# Nanobody substitutions against a ThiamineS protein

The starting design is a 120-residue nanobody that sits across strands and a helix of its target, the ThiamineS protein from Methanobacterium. All structures and binding effects here are computed, so they are plausible estimates rather than measurements.

Target sequence: MKINVKVGNNEDTVTISGEKTIKDLLESMEIAAETVVVKKNDYIVIDEEILEDGDSIEVIQVIYGG

Starting nanobody: ELQLVESGGGLVQAGGSLTVSCAASGDTQNIFRMGWSRQAPGKERELVAAIFFYGGINYADTVKGRFTISRDNAKNTLYLQMNSLKPEDTAMYYCAAAIDLDPPGRFDHWGQGTQVTVSG

Numbering runs sequentially along each chain, not by an antibody scheme. In the binder's CDR1 loop, F32 rests on target V14 and M29. In CDR2, F52, F53 and Y54 gather around target M29, while N58 touches target E30. In CDR3, L101 pairs its backbone with target T15, D102 forms a salt bridge with target K20, and P104 meets target S28.

Each mutant is built on, and compared with, the running best, initially this design. All substitutions are in the binder.

## F52L and D102T

Q: What happens with leucine at 52 in CDR2 and threonine at 102 in CDR3?

A: Predicted affinity is higher. L52 keeps the contact with target M29 but leaves E30. Position 102 trades its bonds to target S17 and K20 for a backbone hydrogen bond to S28, and binder F53 loses target N10. Neither substitution can be credited alone, and both carry forward.

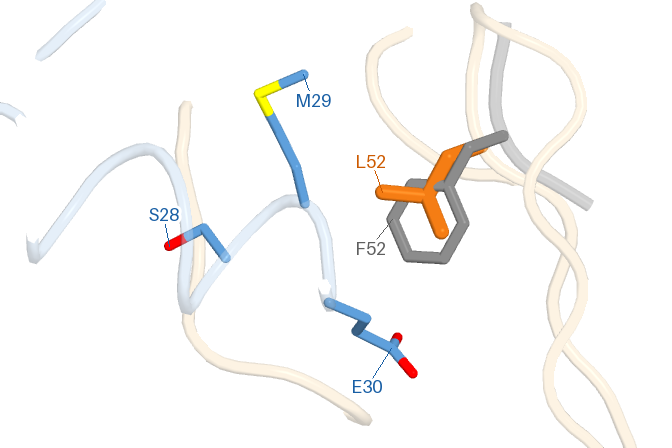
F52L beside target S28, M29 and E30, with the old side chain gray, the new one orange and target residues blue. Only one of the repeated predictions is pictured each time, with dashes for its possible hydrogen bonds; the text counts only contacts that most of the models share.

## Y54L

Q: How does leucine compare with tyrosine at 54 in CDR2?

A: It gives a poorer predicted binder and is dropped. Tyrosine lies against target V7, N10, M29 and I31, hydrogen bonding to N10 and the M29 backbone. The mutant cannot be placed reliably, so loss of that fit is only a likely explanation.

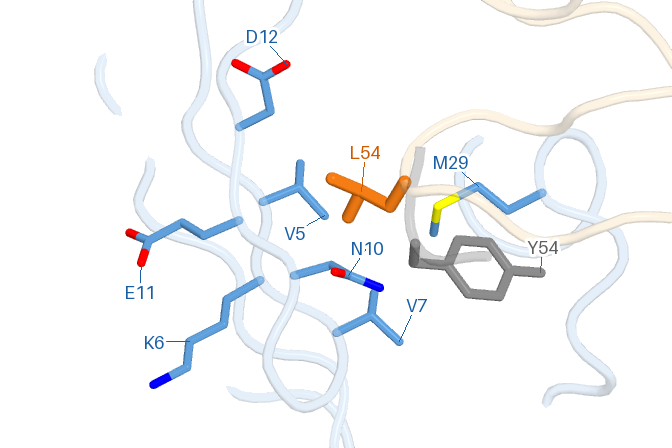
Y54L near target V7, N10 and M29.

## L52W

Q: What does a bulky tryptophan do at 52?

A: Predicted affinity is about the same, so leucine stays. Tryptophan keeps target M29, reaches E30 and hydrogen bonds to the S28 backbone. Target S28 also gains contact with binder P104 but loses its bond to binder T102, so the changes may cancel.

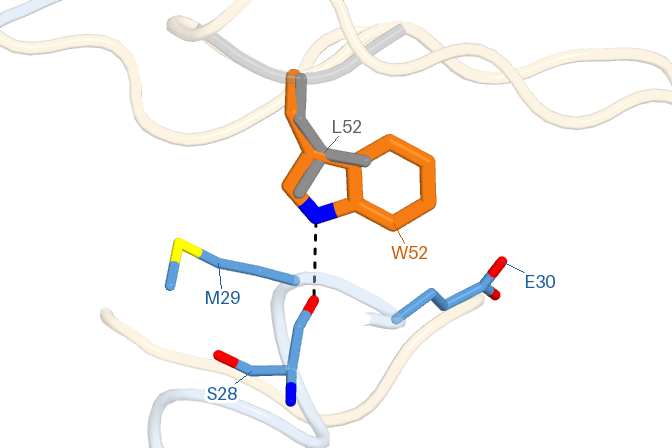
L52W with target S28, M29 and E30.

## Y54R

Q: How does a positively charged arginine fare at 54?

A: Predicted affinity is far lower, and tyrosine remains. No dependable pose emerges, but a charged side chain probably suits the nonpolar target residues V7, M29 and I31 poorly.

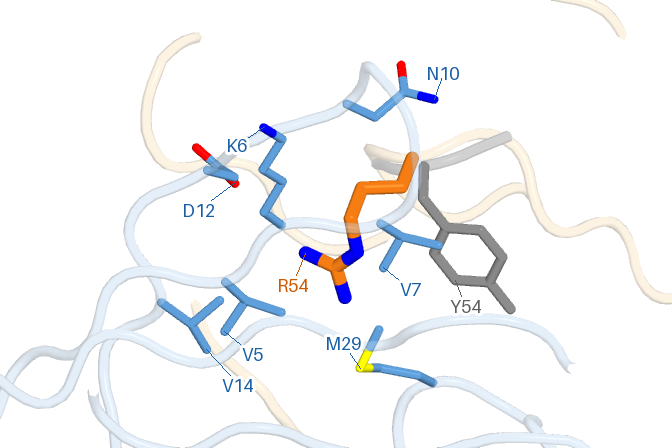
Y54R laid onto the earlier design's pose, near target V7, N10 and M29.

## L101V

Q: What follows from shortening leucine to valine at 101 in CDR3?

A: The mutant is a better predicted binder and becomes the running best. Valine gives up target S28 but retains V14, I16, L25 and the backbone pairing with T15. Binder N30 also gains a hydrogen bond to target D12. Valine favors extended backbones, which may suit pairing with a target strand.

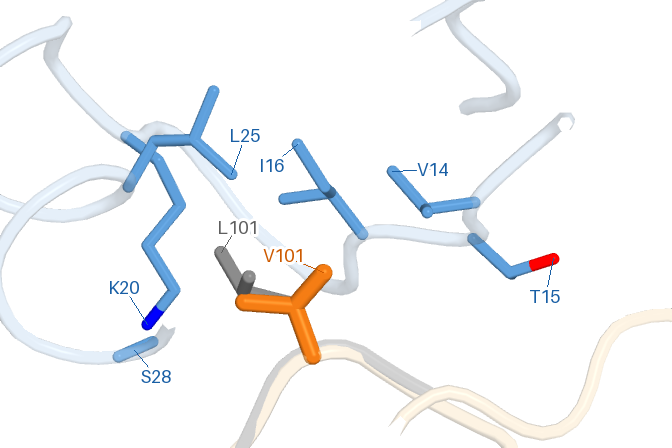
L101V among target V14, T15, I16, L25 and S28.

## F32M and N58K

Q: What is the effect of methionine at 32 in CDR1 with lysine at 58 in CDR2?

A: The pair makes a far poorer predicted binder, and neither is kept. Beforehand, binder F32 covers target V14, S28 and M29, and binder N58 hydrogen bonds to target E30. The mutant's placement is uncertain, and either substitution or both could be responsible.

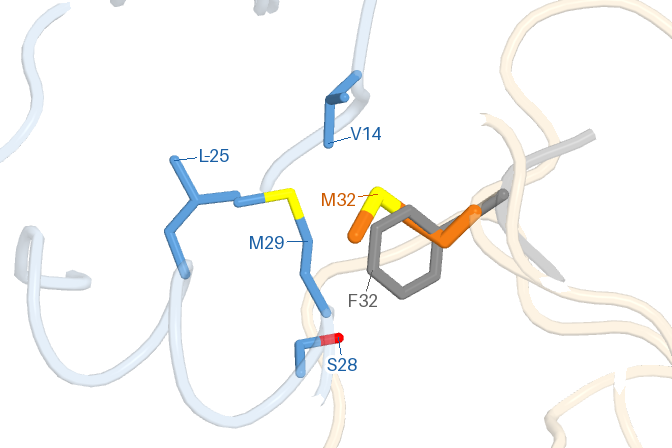
F32M beside target V14, L25, S28 and M29.

## Y54F

Q: What happens when phenylalanine replaces tyrosine at 54, removing only the hydroxyl?

A: Predicted affinity falls sharply, so tyrosine stays. Its hydroxyl presumably supplies the hydrogen bond to the target M29 backbone. The ring alone seems insufficient, although there is no trustworthy mutant pose to confirm why.

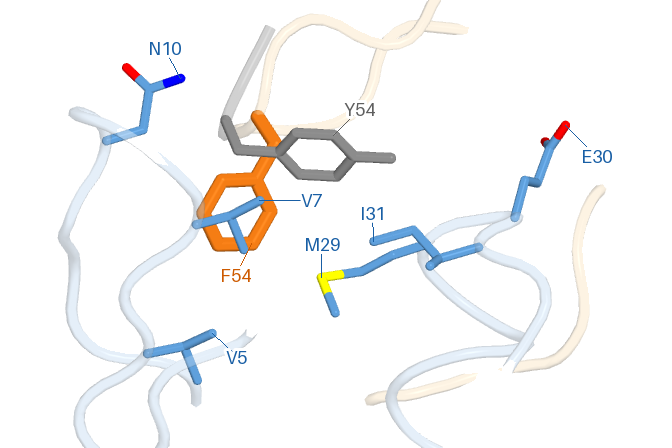
Y54F near target V7, N10, M29 and I31.

## D100E

Q: How does lengthening aspartate to glutamate at 100 in CDR3 play out?

A: Predicted affinity is higher, and E100 joins the running best. Both side chains touch target T15, but glutamate adds a hydrogen bond to S17, probably through its longer reach. Binder V101 also picks up target K20.

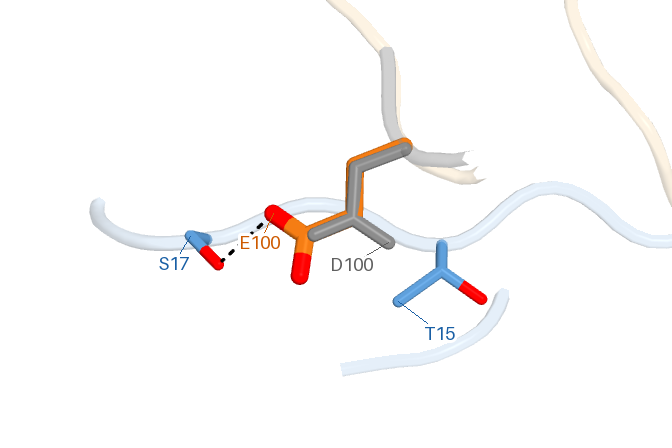
D100E with target T15 and S17.

## N30Y

Q: What does tyrosine do in place of asparagine at 30 in CDR1?

A: It lowers predicted affinity and is set aside. The ring keeps target T13 and reaches K2, but the hydrogen bond to target D12 disappears. The new packing apparently does not repay that loss.

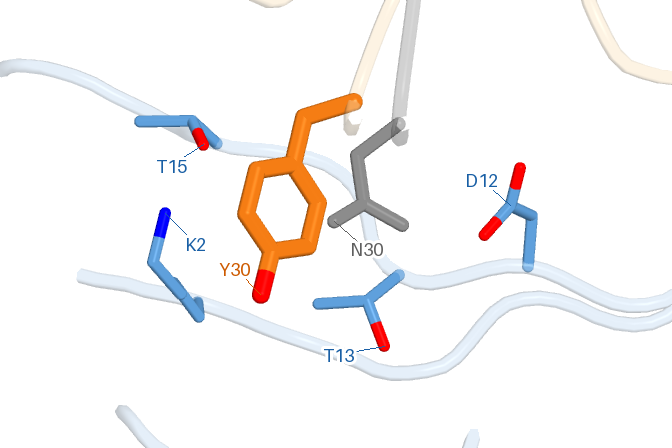
N30Y beside target K2, D12 and T13.

## F53K

Q: How does lysine compare with phenylalanine at 53 in CDR2?

A: This is a much poorer predicted binder, so F53 remains. Its ring spans target V5, D12, V14 and M29. The mutant has no reliable pose, but this mostly nonpolar patch probably disfavors lysine's charge despite the acidic D12.

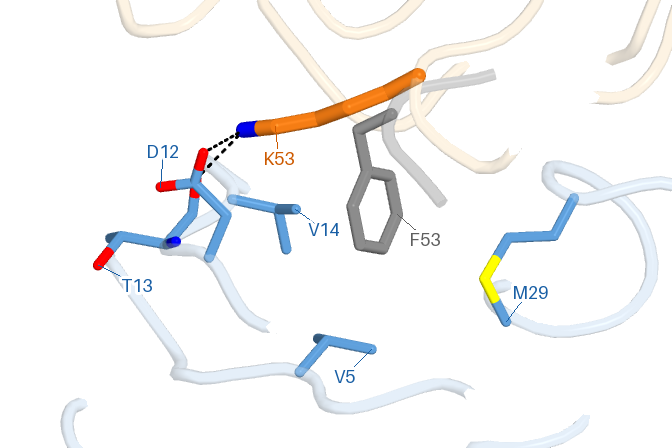
F53K near target V5, D12, V14 and M29.

## L52H

Q: What comes of histidine at 52?

A: Predicted affinity is essentially unchanged, and leucine is retained. Histidine holds on to target M29 and adds packing and a hydrogen bond with E30, while binder P104 gains target S28. As with tryptophan, extra contacts bring no clear benefit.

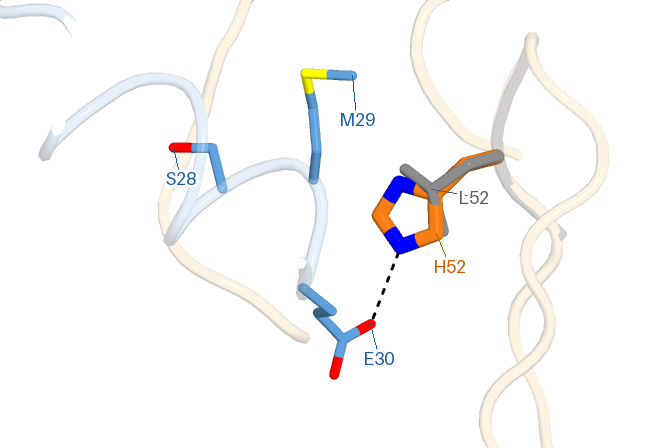
L52H with target S28, M29 and E30.

## E100R

Q: What if arginine reverses the charge at 100?

A: Predicted affinity is much lower, and glutamate stays. Its contact with target T15 and bond to S17 may be lost, and target K20 might repel arginine. Both ideas are tentative because the mutant's pose is unresolved.

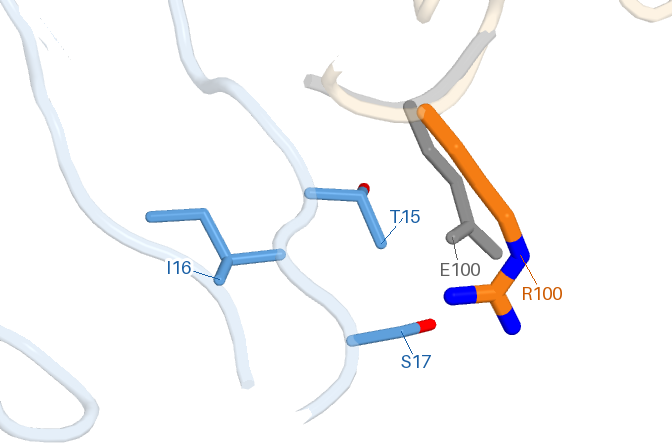
E100R laid onto the earlier design's pose, beside target T15, I16 and S17.

## V101Y

Q: How does a large aromatic tyrosine fare at 101?

A: The result is a far poorer predicted binder, so valine is kept. Backbone pairing with target T15 survives, as do contacts with I16 and K20, but the side chain exchanges target V14 and L25 for D24 and S28. Contacts of binder N30, R33 and P104 shift too. Tyrosine seems too large for the nonpolar recess that valine occupies.

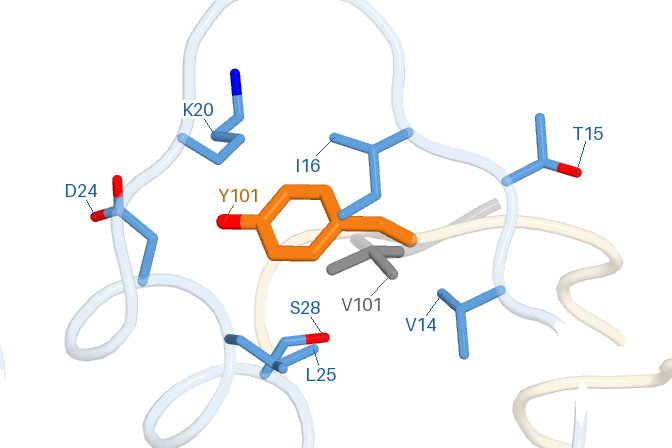
V101Y among target V14, I16, K20, D24, L25 and S28.

## L52N

Q: What does a small, polar asparagine do at 52?

A: Predicted affinity is lower, leaving leucine in place. Asparagine hydrogen bonds to the target M29 backbone but no longer packs against that residue, and binder P104 gains target S28. Leucine, tryptophan and histidine all preserve the M29 packing, which suggests it is this position's main job.

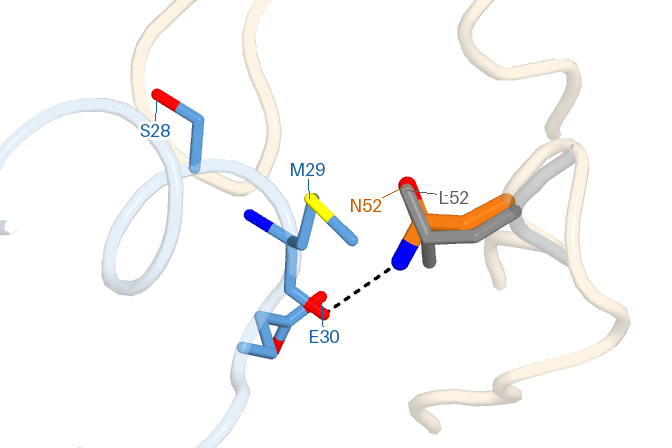
L52N beside target S28, M29 and E30.

## F32L and N58L

Q: What happens with leucine at both 32 and 58?

A: Predicted affinity drops steeply, and the pair is discarded. L32 touches target V14 and M29 but not S28, while L58 meets target E30 without a hydrogen bond. Binder F53 and V101 both lose target V14, although F53 gains target E11 and binder R33 bonds to target S28. The cost cannot be assigned to one substitution.

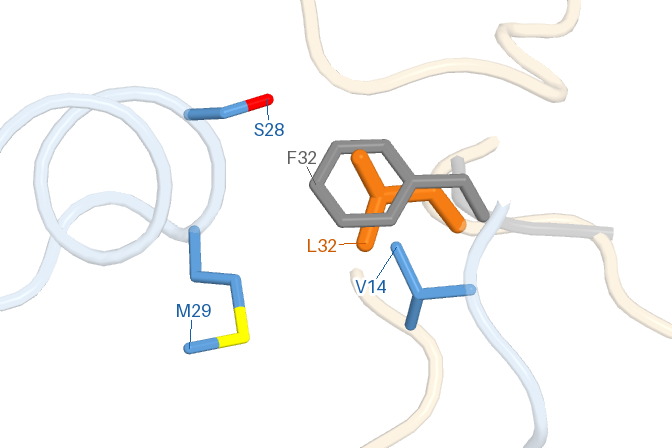
F32L with target V14, S28 and M29.

## N30Q and Y54L

Q: How does glutamine at 30 combine with leucine at 54?

A: Together they give a much poorer predicted binder, and neither carries forward. Q30 only grazes target K2, losing D12 and T13. L54 lies against target V5, V7, N10 and E11 without tyrosine's hydrogen bonds. Binder positions 32, 52 and 54 all lose target M29, and binder T102 loses its bond to target S28. Uncovering M29 may explain much of the decline, though each substitution's share is unclear.

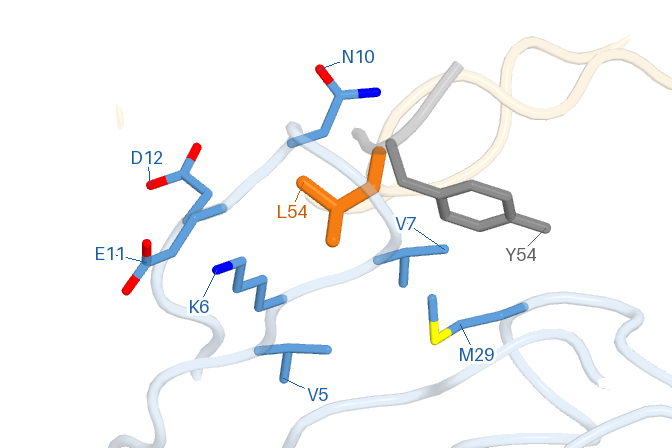
Y54L near target V5, V7, N10, E11 and M29.

## The overall best design

The best design carries F52L, D100E, L101V and D102T. Its predicted affinity is far higher than the starting design's, and its interface is modelled with confidence.

Final nanobody: ELQLVESGGGLVQAGGSLTVSCAASGDTQNIFRMGWSRQAPGKERELVAAILFYGGINYADTVKGRFTISRDNAKNTLYLQMNSLKPEDTAMYYCAAAIEVTPPGRFDHWGQGTQVTVSG

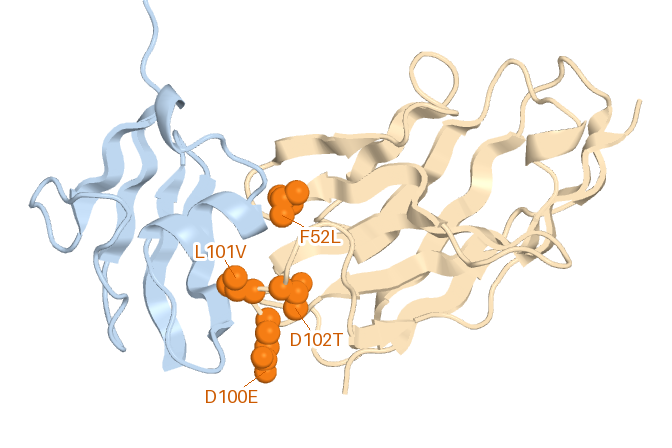
The final complex, with the target pale blue, the binder pale orange and the side chains of F52L, D100E, L101V and D102T as orange spheres.

## What this target wants

The predictions favor nonpolar cover over target V14 and M29, supplied by binder F32, L52, F53, Y54 and V101. Position 54 prefers tyrosine, apparently for both ring and hydroxyl. Position 52 accepts several side chains that pack against target M29, while 101 does best with a compact hydrophobic one.

Around this core, the favored polar links join binder N30 to target D12 and binder E100 to target S17. The best design also links binder R33 and N58 to target E30, and binder T102 to target S28, although no mutant isolates these binder residues or F32.

The predictions argue against positive charges at binder 53, 54 and 100, tyrosine at 30 or 101, asparagine at 52, and replacing F32 and N58 together.